The target is the Asp23/Gls24 family envelope stress response protein from Gemella.

Target sequence: MENKKLGTVEINPHALTVIANIATTEVEGVSKLLGKKIYSKGVDLEFSGEELIIDVYCNLKSGFSVTKVARKIQENVKNSIFNMTEINTKSVNVNILGIDF

Starting minibinder sequence: SPEENALYDENGEGPALAKLAEKIDPGEFLDMLFDLMPAAAKLPPKRAVRLMRRFRAAARGLDESKLSPENRKLKEDFLAEVEAKIKANEEALQ

Structure prediction before any mutation:
Amino acid sequence: MENKKLGTVEINPHALTVIANIATTEVEGVSKLLGKKIYSKGVDLEFSGEELIIDVYCNLKSGFSVTKVARKIQENVKNSIFNMTEINTKSVNVNILGIDF
Amino acid sequence: SPEENALYDENGEGPALAKLAEKIDPGEFLDMLFDLMPAAAKLPPKRAVRLMRRFRAAARGLDESKLSPENRKLKEDFLAEVEAKIKANEEALQ
């Protein structure tokens, strides 16, 4: 997998995908990430100049507030990425595709 | 922006490296740290040292009883490399 640039920083996108995957699934109320092939459907990364945009796609467990879980996902992914890379994520877009009972 | 690292280190809230290390295979975690090291080493020395010290702490925190011989070797190799890079960046700060 080819490294990607964010300004002068080169980083392996696989590492970012793993971090985002774990950070999403550890939030209480998340059932699973969607997309089975090399996680390409569960986490999408966009690299534009010095900007990183992350899209996550997941189902939630029943009984949780969609809005509160989504906000916790955004915060946890952003903080996890920064904690491990010092990269600021411009945005984390949370796409909730369903509820698992 | 100002880091929120103090909020997530050892208090069990948010995305501490130790929590991530518990979620995936230790070999995979060490490979990920190796993958992150080149970018970390290119940060300004003060930030590079801060980040690489987090990597070092996370690798040291791996439970030895759960490491295969191959993963113990990988951990030792990582610790040797991160320690060398930390020292080089600390010298650049003097």
């Amino acid at each position: 997998m080819e490294n990607k640039k964010l300004g002068t920083v080169e980083i392996n996108p696989h590492a970012l995908t793993v971090i985002a995957n774990i950070a999403t699934t550890e939030v209480e109320g998340v059932s699973k990430l969607l997309g089975k092939k090399i996680y390409s459907k569960g986490v999408d990364l966009e690299f534009s100049g010095e900007e990183l945009i992350i899209d996550v796609y997941c189902n939630l467990k029943s009984g949780f507030s969609v809005t509160k879980v989504a906000r916790k996902i955004q915060e946890n992914v952003k903080n996890s990425i920064f904690n491990m890379t010092e990269i600021n994520t411009k945005s984390v877009n949370v796409n909730i595709l369903g509820i698992d009972f | 922006s100002p880091e929120e690292n103090a909020l997530y280190d050892e208090n069990g809230e948010g995305p501490a490296l130790a929590k991530l290390a518990e979620k995936i295979d230790p070999g995979e975690f060490l490979d990920m740290l190796f993958d992150l090291m080149p970018a970390a080493a290119k940060l300004p020395p003060k930030r590079a040292v801060r980040l690489m010290r987090r990597f070092r702490a996370a690798a040291r925190g791996l439970d030895e009883s759960k490491l295969s011989p191959e993963n113990r070797k990988l951990k030792e190799d990582f610790l040797a490399e991160v320690e060398a890079k930390i020292k080089a960046n600390e010298e650049a700060l003097q």

All structures and outcomes here are computed rather than measured, with each effect judged by comparing predicted interfaces.

Problem: The first trial makes two swaps in the starting binder, F29L in helix 3 and R54H in helix 4. How does it rank?

Solution: It ranks worse, and the starting design remains the incumbent, the best so far. Binder F29 has no steady target contact, whereas R54 hydrogen-bonds to target N83 and forms a salt bridge with target E86. The variant cannot be placed reliably on the target, so its contacts cannot show which swap is responsible.

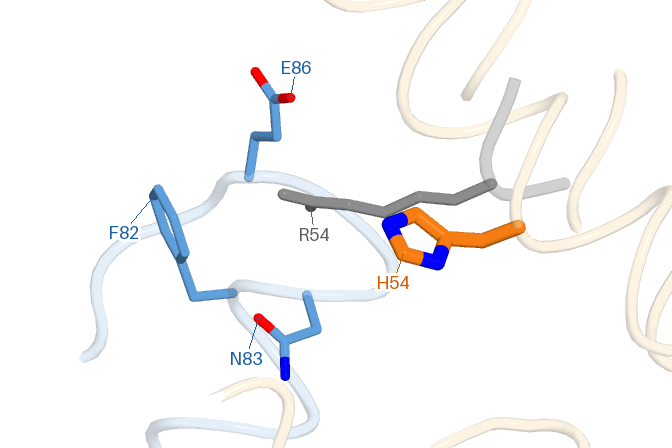
R54H near target F82, N83 and E86, with the old side chain gray, the new one orange and target residues blue. These views use one predicted model apiece and draw its polar contacts as dashes; the text follows the consensus of the predictions, so the two can differ.

Problem: What happens with K19R in binder helix 2 and K42Q in helix 3?

Solution: The modelled interface improves greatly, and both swaps are kept. The old lysines only graze target E26 and E10. R19 makes a salt bridge with target E26 and a hydrogen bond to N76, while Q42 rests against target V9 and hydrogen-bonds to the E10 backbone. Binder A39 also gains contact with target I11. Arginine's broad charged group and glutamine's amide both suit hydrogen bonding, and either could account for the gain.

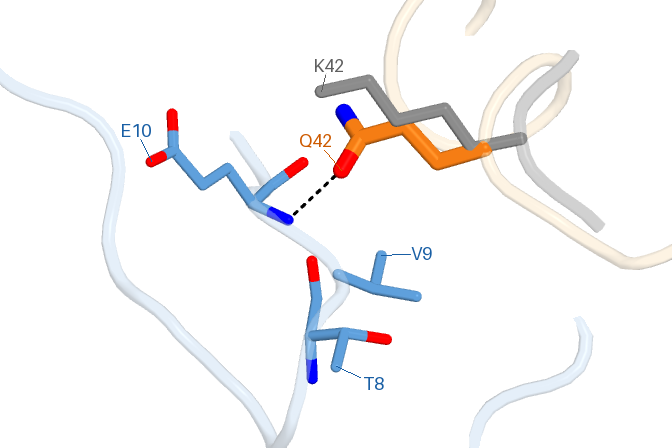
K42Q beside target T8, V9 and E10.

Problem: The binder next takes E13P in a loop and A39I in helix 3. Ahead or behind?

Solution: This pair comes out ahead in the prediction and joins the incumbent. Binder position 13 has no steady target contact in either form. I39 reaches target T85 as well as I11, suggesting that the larger hydrophobic side chain fills the space better, though proline could contribute by stiffening the loop. Elsewhere, binder A16 gains contact with target M84 as M32 loses it, and target E86 loses its backbone hydrogen bond from binder R47 and its salt bridge with R54.

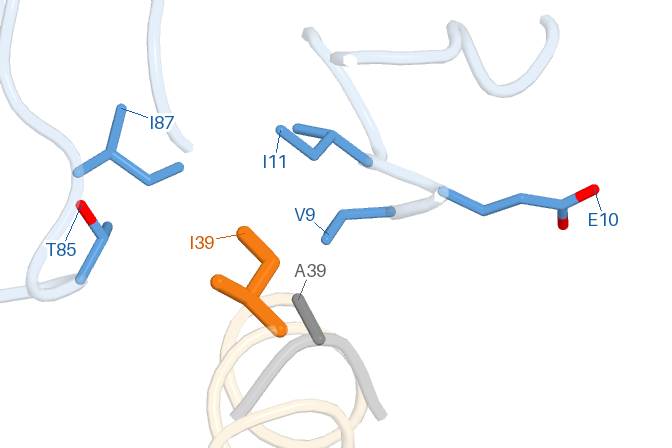
A39I among target V9, E10, I11, T85 and I87.

Problem: What does F55H, in binder helix 4, do alone?

Solution: The ranking is about the same, so the incumbent stays. F55 only brushes target M84, while histidine hydrogen-bonds to that residue's backbone. Binder R19 and R47 pick up hydrogen bonds to target N76 and the E86 backbone, and binder A16 shifts from target M84 to S80. The new bonds may only repay the cost of taking polar groups out of water.

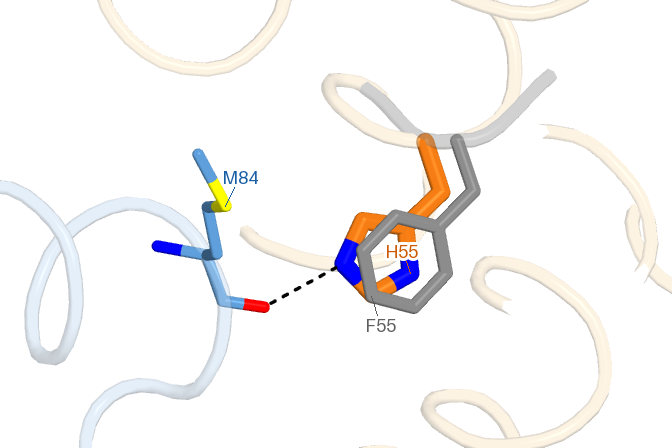
F55H next to target M84.

Problem: How does the binder fare with M32A and I39A, both in helix 3?

Solution: It falls far behind in the prediction. In the incumbent, M32 lies against target A15 and I39 against target I11 and T85; the variant has no dependable placement. Trimming both side chains to methyl groups probably removes too much hydrophobic contact, but their shares cannot be separated.

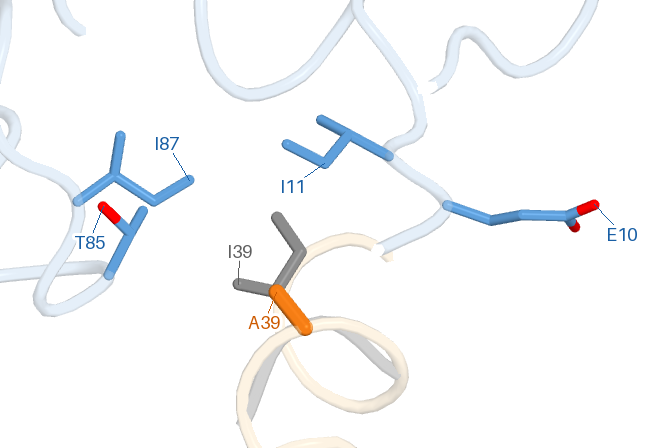
I39A laid onto the earlier design's pose, near target E10, I11, T85 and I87.

Problem: Binder helix 3 receives D35S and Q42K. What is the result?

Solution: The modelled interface deteriorates. D35 touches and hydrogen-bonds to target N12, whereas the shorter serine only skims N12 and A15. K42 retains glutamine's contact with target V9 but lacks its hydrogen bond to the E10 backbone. Either missing bond could explain the decline.

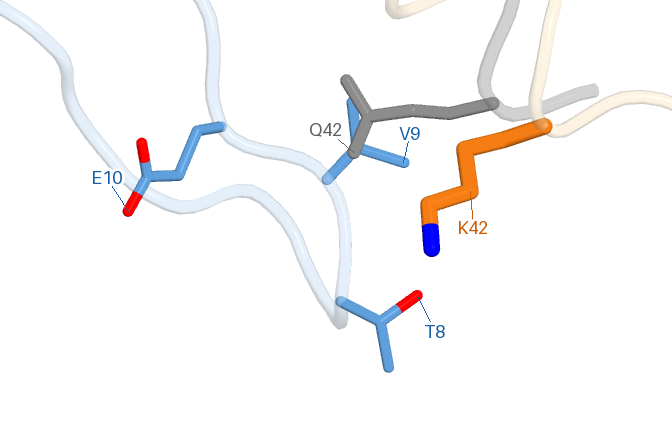
Q42K alongside target T8, V9 and E10.

Problem: Where do L36F and Q42M, also in helix 3, leave the binder?

Solution: It ranks far worse. The incumbent's L36 sits against target A15, and its Q42 engages target V9 and the E10 backbone. The variant's position is uncertain, so any explanation is tentative: phenylalanine may crowd the target helix, and methionine cannot replace the amide's hydrogen bond.

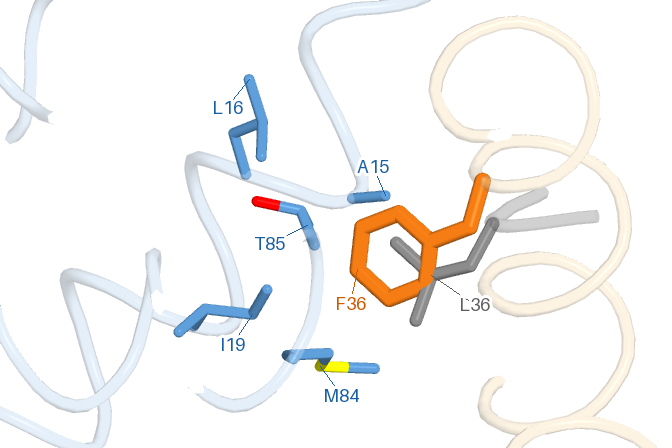
L36F with target A15, L16, I19, M84 and T85.

Problem: The only swap in this trial is R19Y, in binder helix 2. How does it compare?

Solution: The modelled interface deteriorates sharply. R19 forms a salt bridge with target E26, and with tyrosine there the prediction finds no convincing arrangement of the pair. A neutral ring cannot supply that charge pairing, which suggests that arginine's charge and reach matter here.

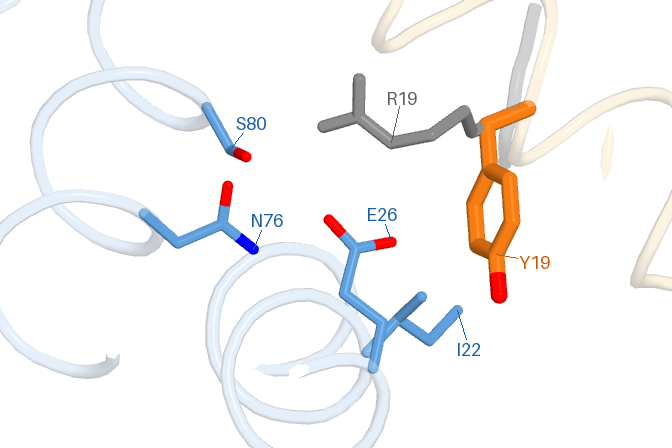
R19Y near target I22, E26, N76 and S80.

Problem: What follows from A16M in binder helix 2 together with F55K in helix 4?

Solution: The variant ranks far worse. M16 extends alanine's contact with target M84 to include S80, and K55 turns a glancing contact with target M84 into a backbone hydrogen bond. These added contacts do not explain the loss. Crowding at position 16 or partial burial of the lysine's charge might.

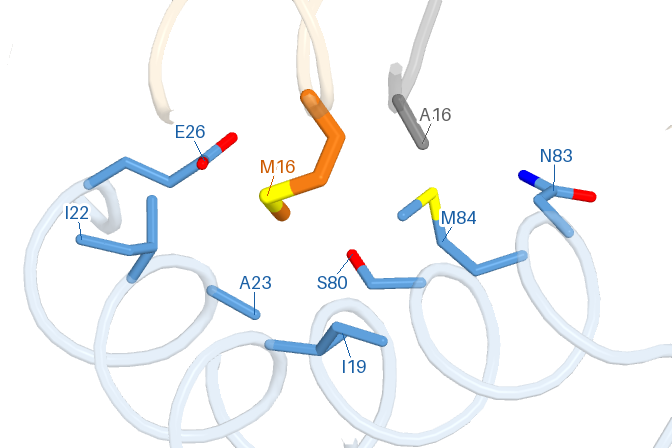
A16M with nearby target residues including I22, E26, S80 and M84.

Problem: How does the prediction respond to K23H in binder helix 2 and R54N in helix 4?

Solution: The design comes out far behind. K23 lies against target E26 and forms a salt bridge with it, while histidine touches target I22 instead. N54 has no steady contact to replace arginine's hydrogen bond to the target N83 backbone. Both swaps shorten a positive side chain and largely or wholly remove its charge, so either may be costly.

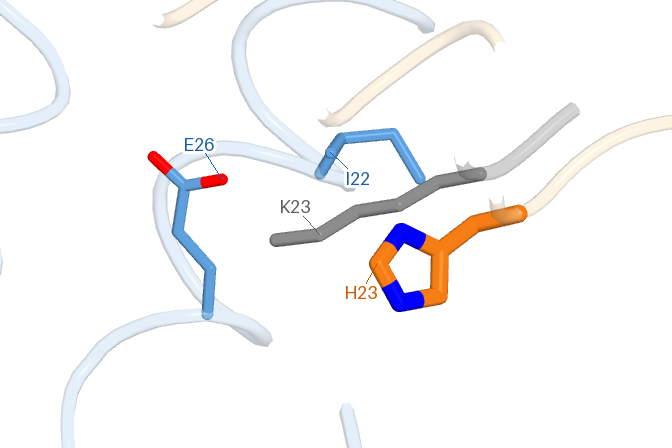
K23H beside target I22 and E26.

Problem: Binder helix 3 takes I39M alone. Better, worse or level?

Solution: It ranks worse. Methionine touches target I11 and T85 just as isoleucine does. Binder M32 regains contact with target M84, but binder L43 loses target E86 and L51 loses target M84. Isoleucine's compact, branched shape may seat the neighbouring residues better than a long, flexible chain.

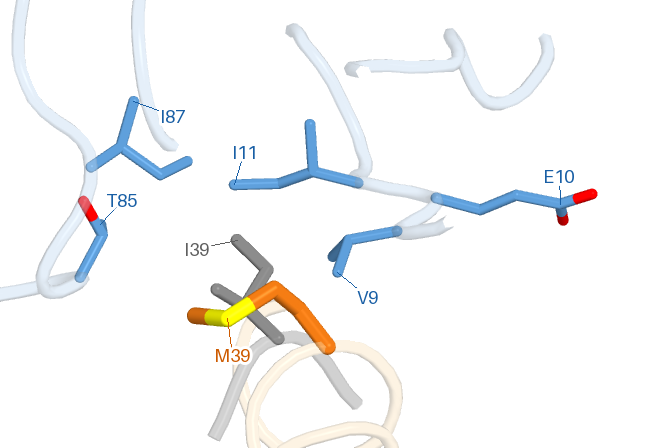
I39M among target V9, E10, I11, T85 and I87.

Problem: What is the effect of A16L in binder helix 2?

Solution: The modelled interface deteriorates. Leucine touches target S80 and M84, where alanine touches only M84. Methionine makes the same contacts in the earlier A16M pair, which also falls behind. With the swap isolated here, a reasonable inference is that this position has little room for bulk against the target helix.

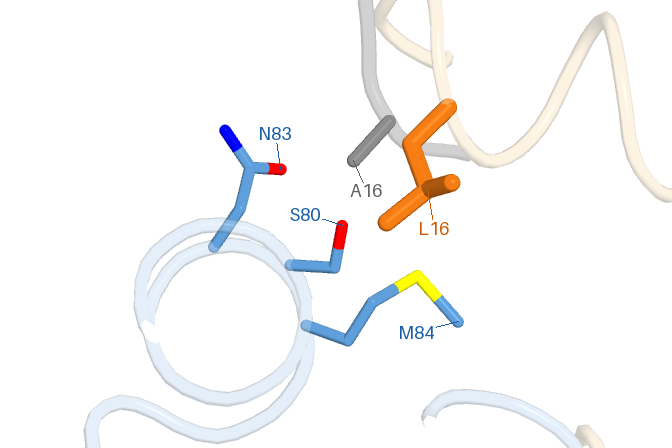
A16L facing target S80, N83 and M84.

Problem: This trial pairs I39S in binder helix 3 with L51I in helix 4. How does it do?

Solution: It comes out behind in the prediction. Serine keeps contact with target I11 but loses T85, and binder position 51 moves from target M84 and T85 to E86. Binder L36 and R47 gain contacts with target I19 and E86, respectively. Both swaps withdraw nonpolar surface from target T85, a plausible cost that those gains do not offset.

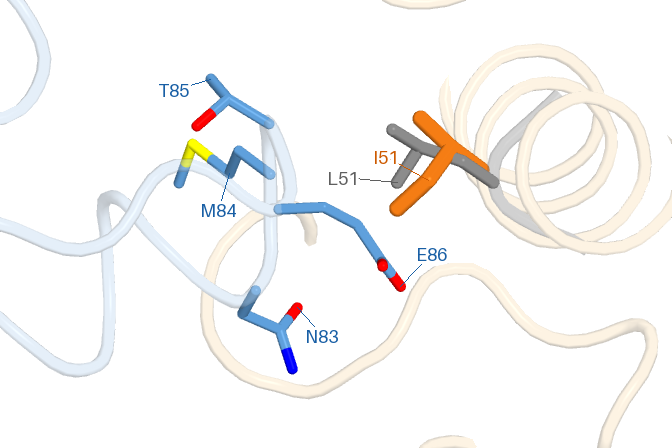
L51I near target N83, M84, T85 and E86.

Problem: What comes of K23M in binder helix 2 plus R47V in helix 4?

Solution: The result ranks far worse. In the incumbent, K23 and R47 form salt bridges with target E26 and E86, respectively. Neither hydrophobic replacement can pair with a carboxylate, and the variant has no trustworthy docked position. Lost charge pairing is a likely cause, though neither site is tested separately.

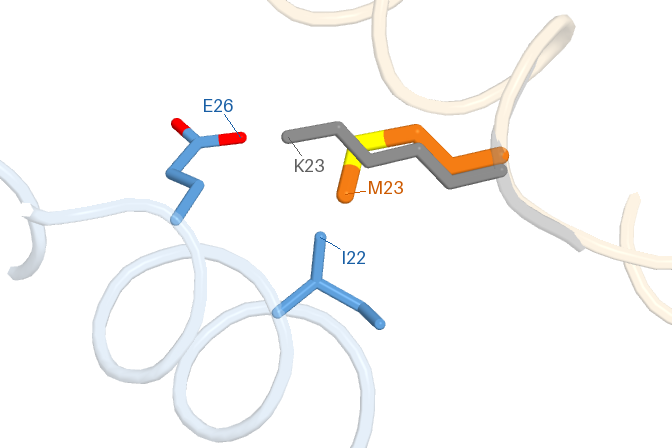
K23M laid onto the earlier design's pose, beside target I22 and E26.

Problem: How do L17V in binder helix 2 and R54H in helix 4 compare with the incumbent?

Solution: They come out about level and are not kept. Valine preserves leucine's contact with target M84, while histidine gives up the hydrogen bond to the target N83 backbone. That bond appears dispensable here. This casts suspicion on F29L and K23H in the earlier pairs involving position 54, although the background differs in one and the replacement in the other.

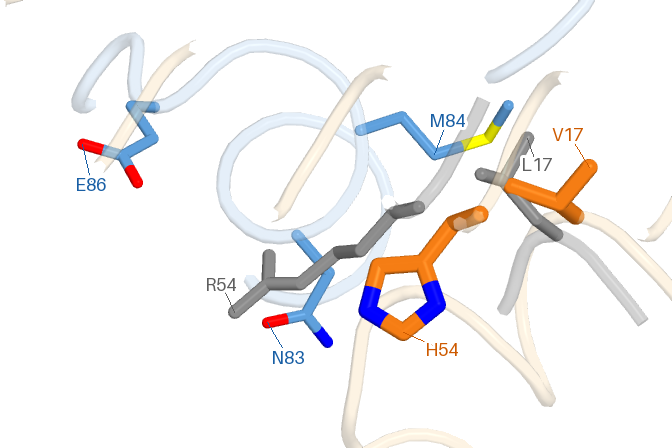
L17V and R54H with target N83, M84 and E86.

Problem: The binder receives R19F in helix 2 and I39A in helix 3. Where does it land?

Solution: It lands far behind in the prediction. Phenylalanine cannot reproduce R19's salt bridge with target E26, and alanine offers less surface than I39 to target I11 and T85. No reliable complex emerges, but the outcome agrees with the earlier trials containing R19Y or I39A.

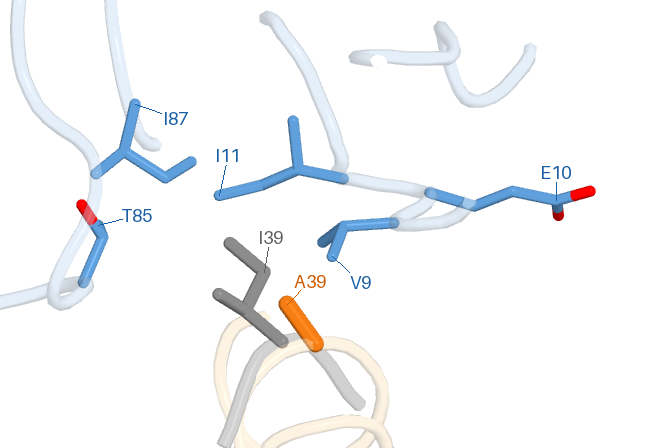
I39A near target V9, E10, I11, T85 and I87.

Problem: What happens when binder helix 3 carries L36W and I39M?

Solution: The modelled interface deteriorates severely. The incumbent's L36 meets target A15 and its I39 meets target I11 and T85, but the variant's placement is too uncertain to assign contacts. I39M alone costs less, so tryptophan probably adds to the damage, perhaps because its large rings do not fit against the target helix.

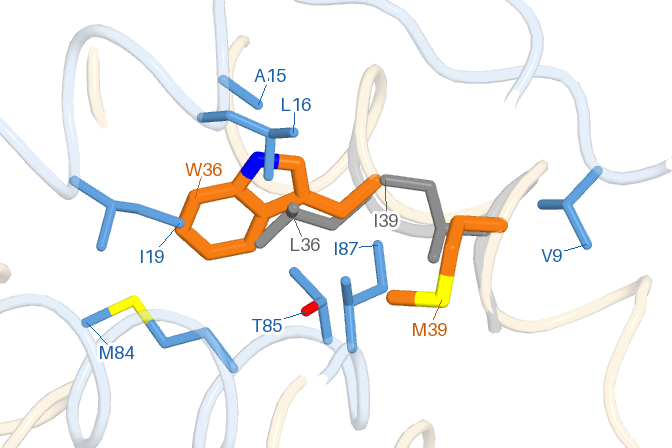
I39M and L36W laid onto the earlier design's pose, with target residues including A15, I19, M84 and T85.

Problem: How does M32V, in binder helix 3, perform by itself?

Solution: It ranks better and becomes the incumbent. Methionine touches target A15, whereas valine settles against target V18. Binder K23 gains contact with target I22, and binder A16 loses contact with target M84. A short, branched hydrophobic side chain may fit this face of the target helix more snugly, with less flexibility to give up.

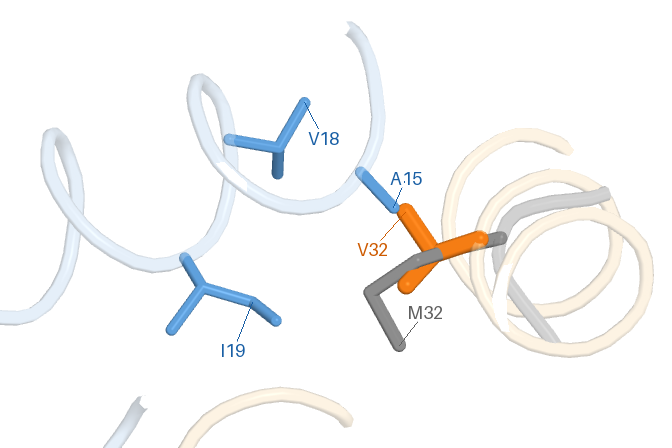
M32V beside target A15, V18 and I19.

Problem: What do K23D in binder helix 2 and L51A in helix 4 bring?

Solution: The pair ranks far worse and is not kept. K23 touches target I22 and forms a salt bridge with E26, while L51 covers target M84 and T85. The variant cannot be positioned with confidence. Aspartate may repel target E26, and alanine may leave a hydrophobic gap.

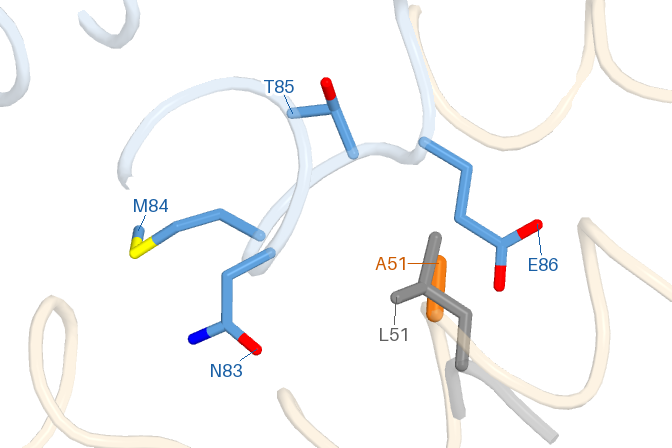
L51A near target N83, M84, T85 and E86.

The best design overall carries E13P, K19R, M32V, A39I and K42Q. It ranks far better than the start, and its interface is predicted with confidence.

Final sequence: SPEENALYDENGPGPALARLAEKIDPGEFLDVLFDLMPIAAQLPPKRAVRLMRRFRAAARGLDESKLSPENRKLKEDFLAEVEAKIKANEEALQ

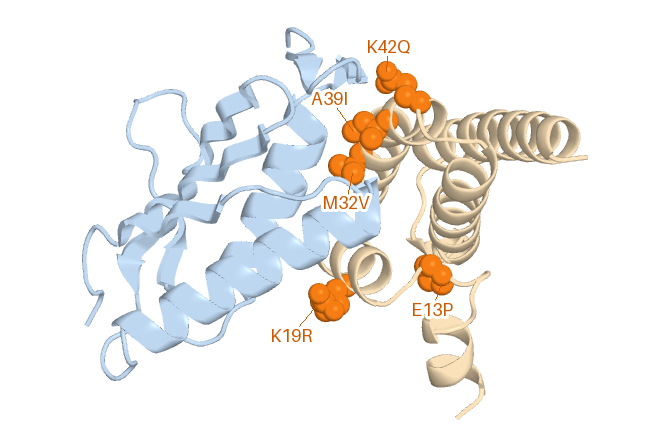
The final complex, with the target pale blue, the binder pale orange and side chains that differ from the start as orange spheres.

The predictions favor a binder with closely fitted aliphatic side chains at the centre of its interface. Binder L17, L20 and L51 gather around target M84, with L20 and I24 meeting target I22. Binder V32 and L36 face target V18 and A15, and I39 spans target I11 and T85. Shape matters, since valine at 32 and isoleucine at 39 each outrank methionine.

Around this centre, the favored design sets positive side chains against the target's glutamates: binder R19 and K23 at E26, and R47 and R50 at E86. The evidence is clearest for R19. Binder D35 and Q42 supply hydrogen bonds to target N12 and the E10 backbone, while the bond from binder R54 seems optional.

The predictions argue against bulk at binder position 16 and aromatic rings at 19. Less certainly, because the swaps come in pairs, they also argue against aromatic rings at 36, small side chains at 39 and 51, and giving up the hydrogen bonds at 35 and 42 or the positive charges at 23 and 47.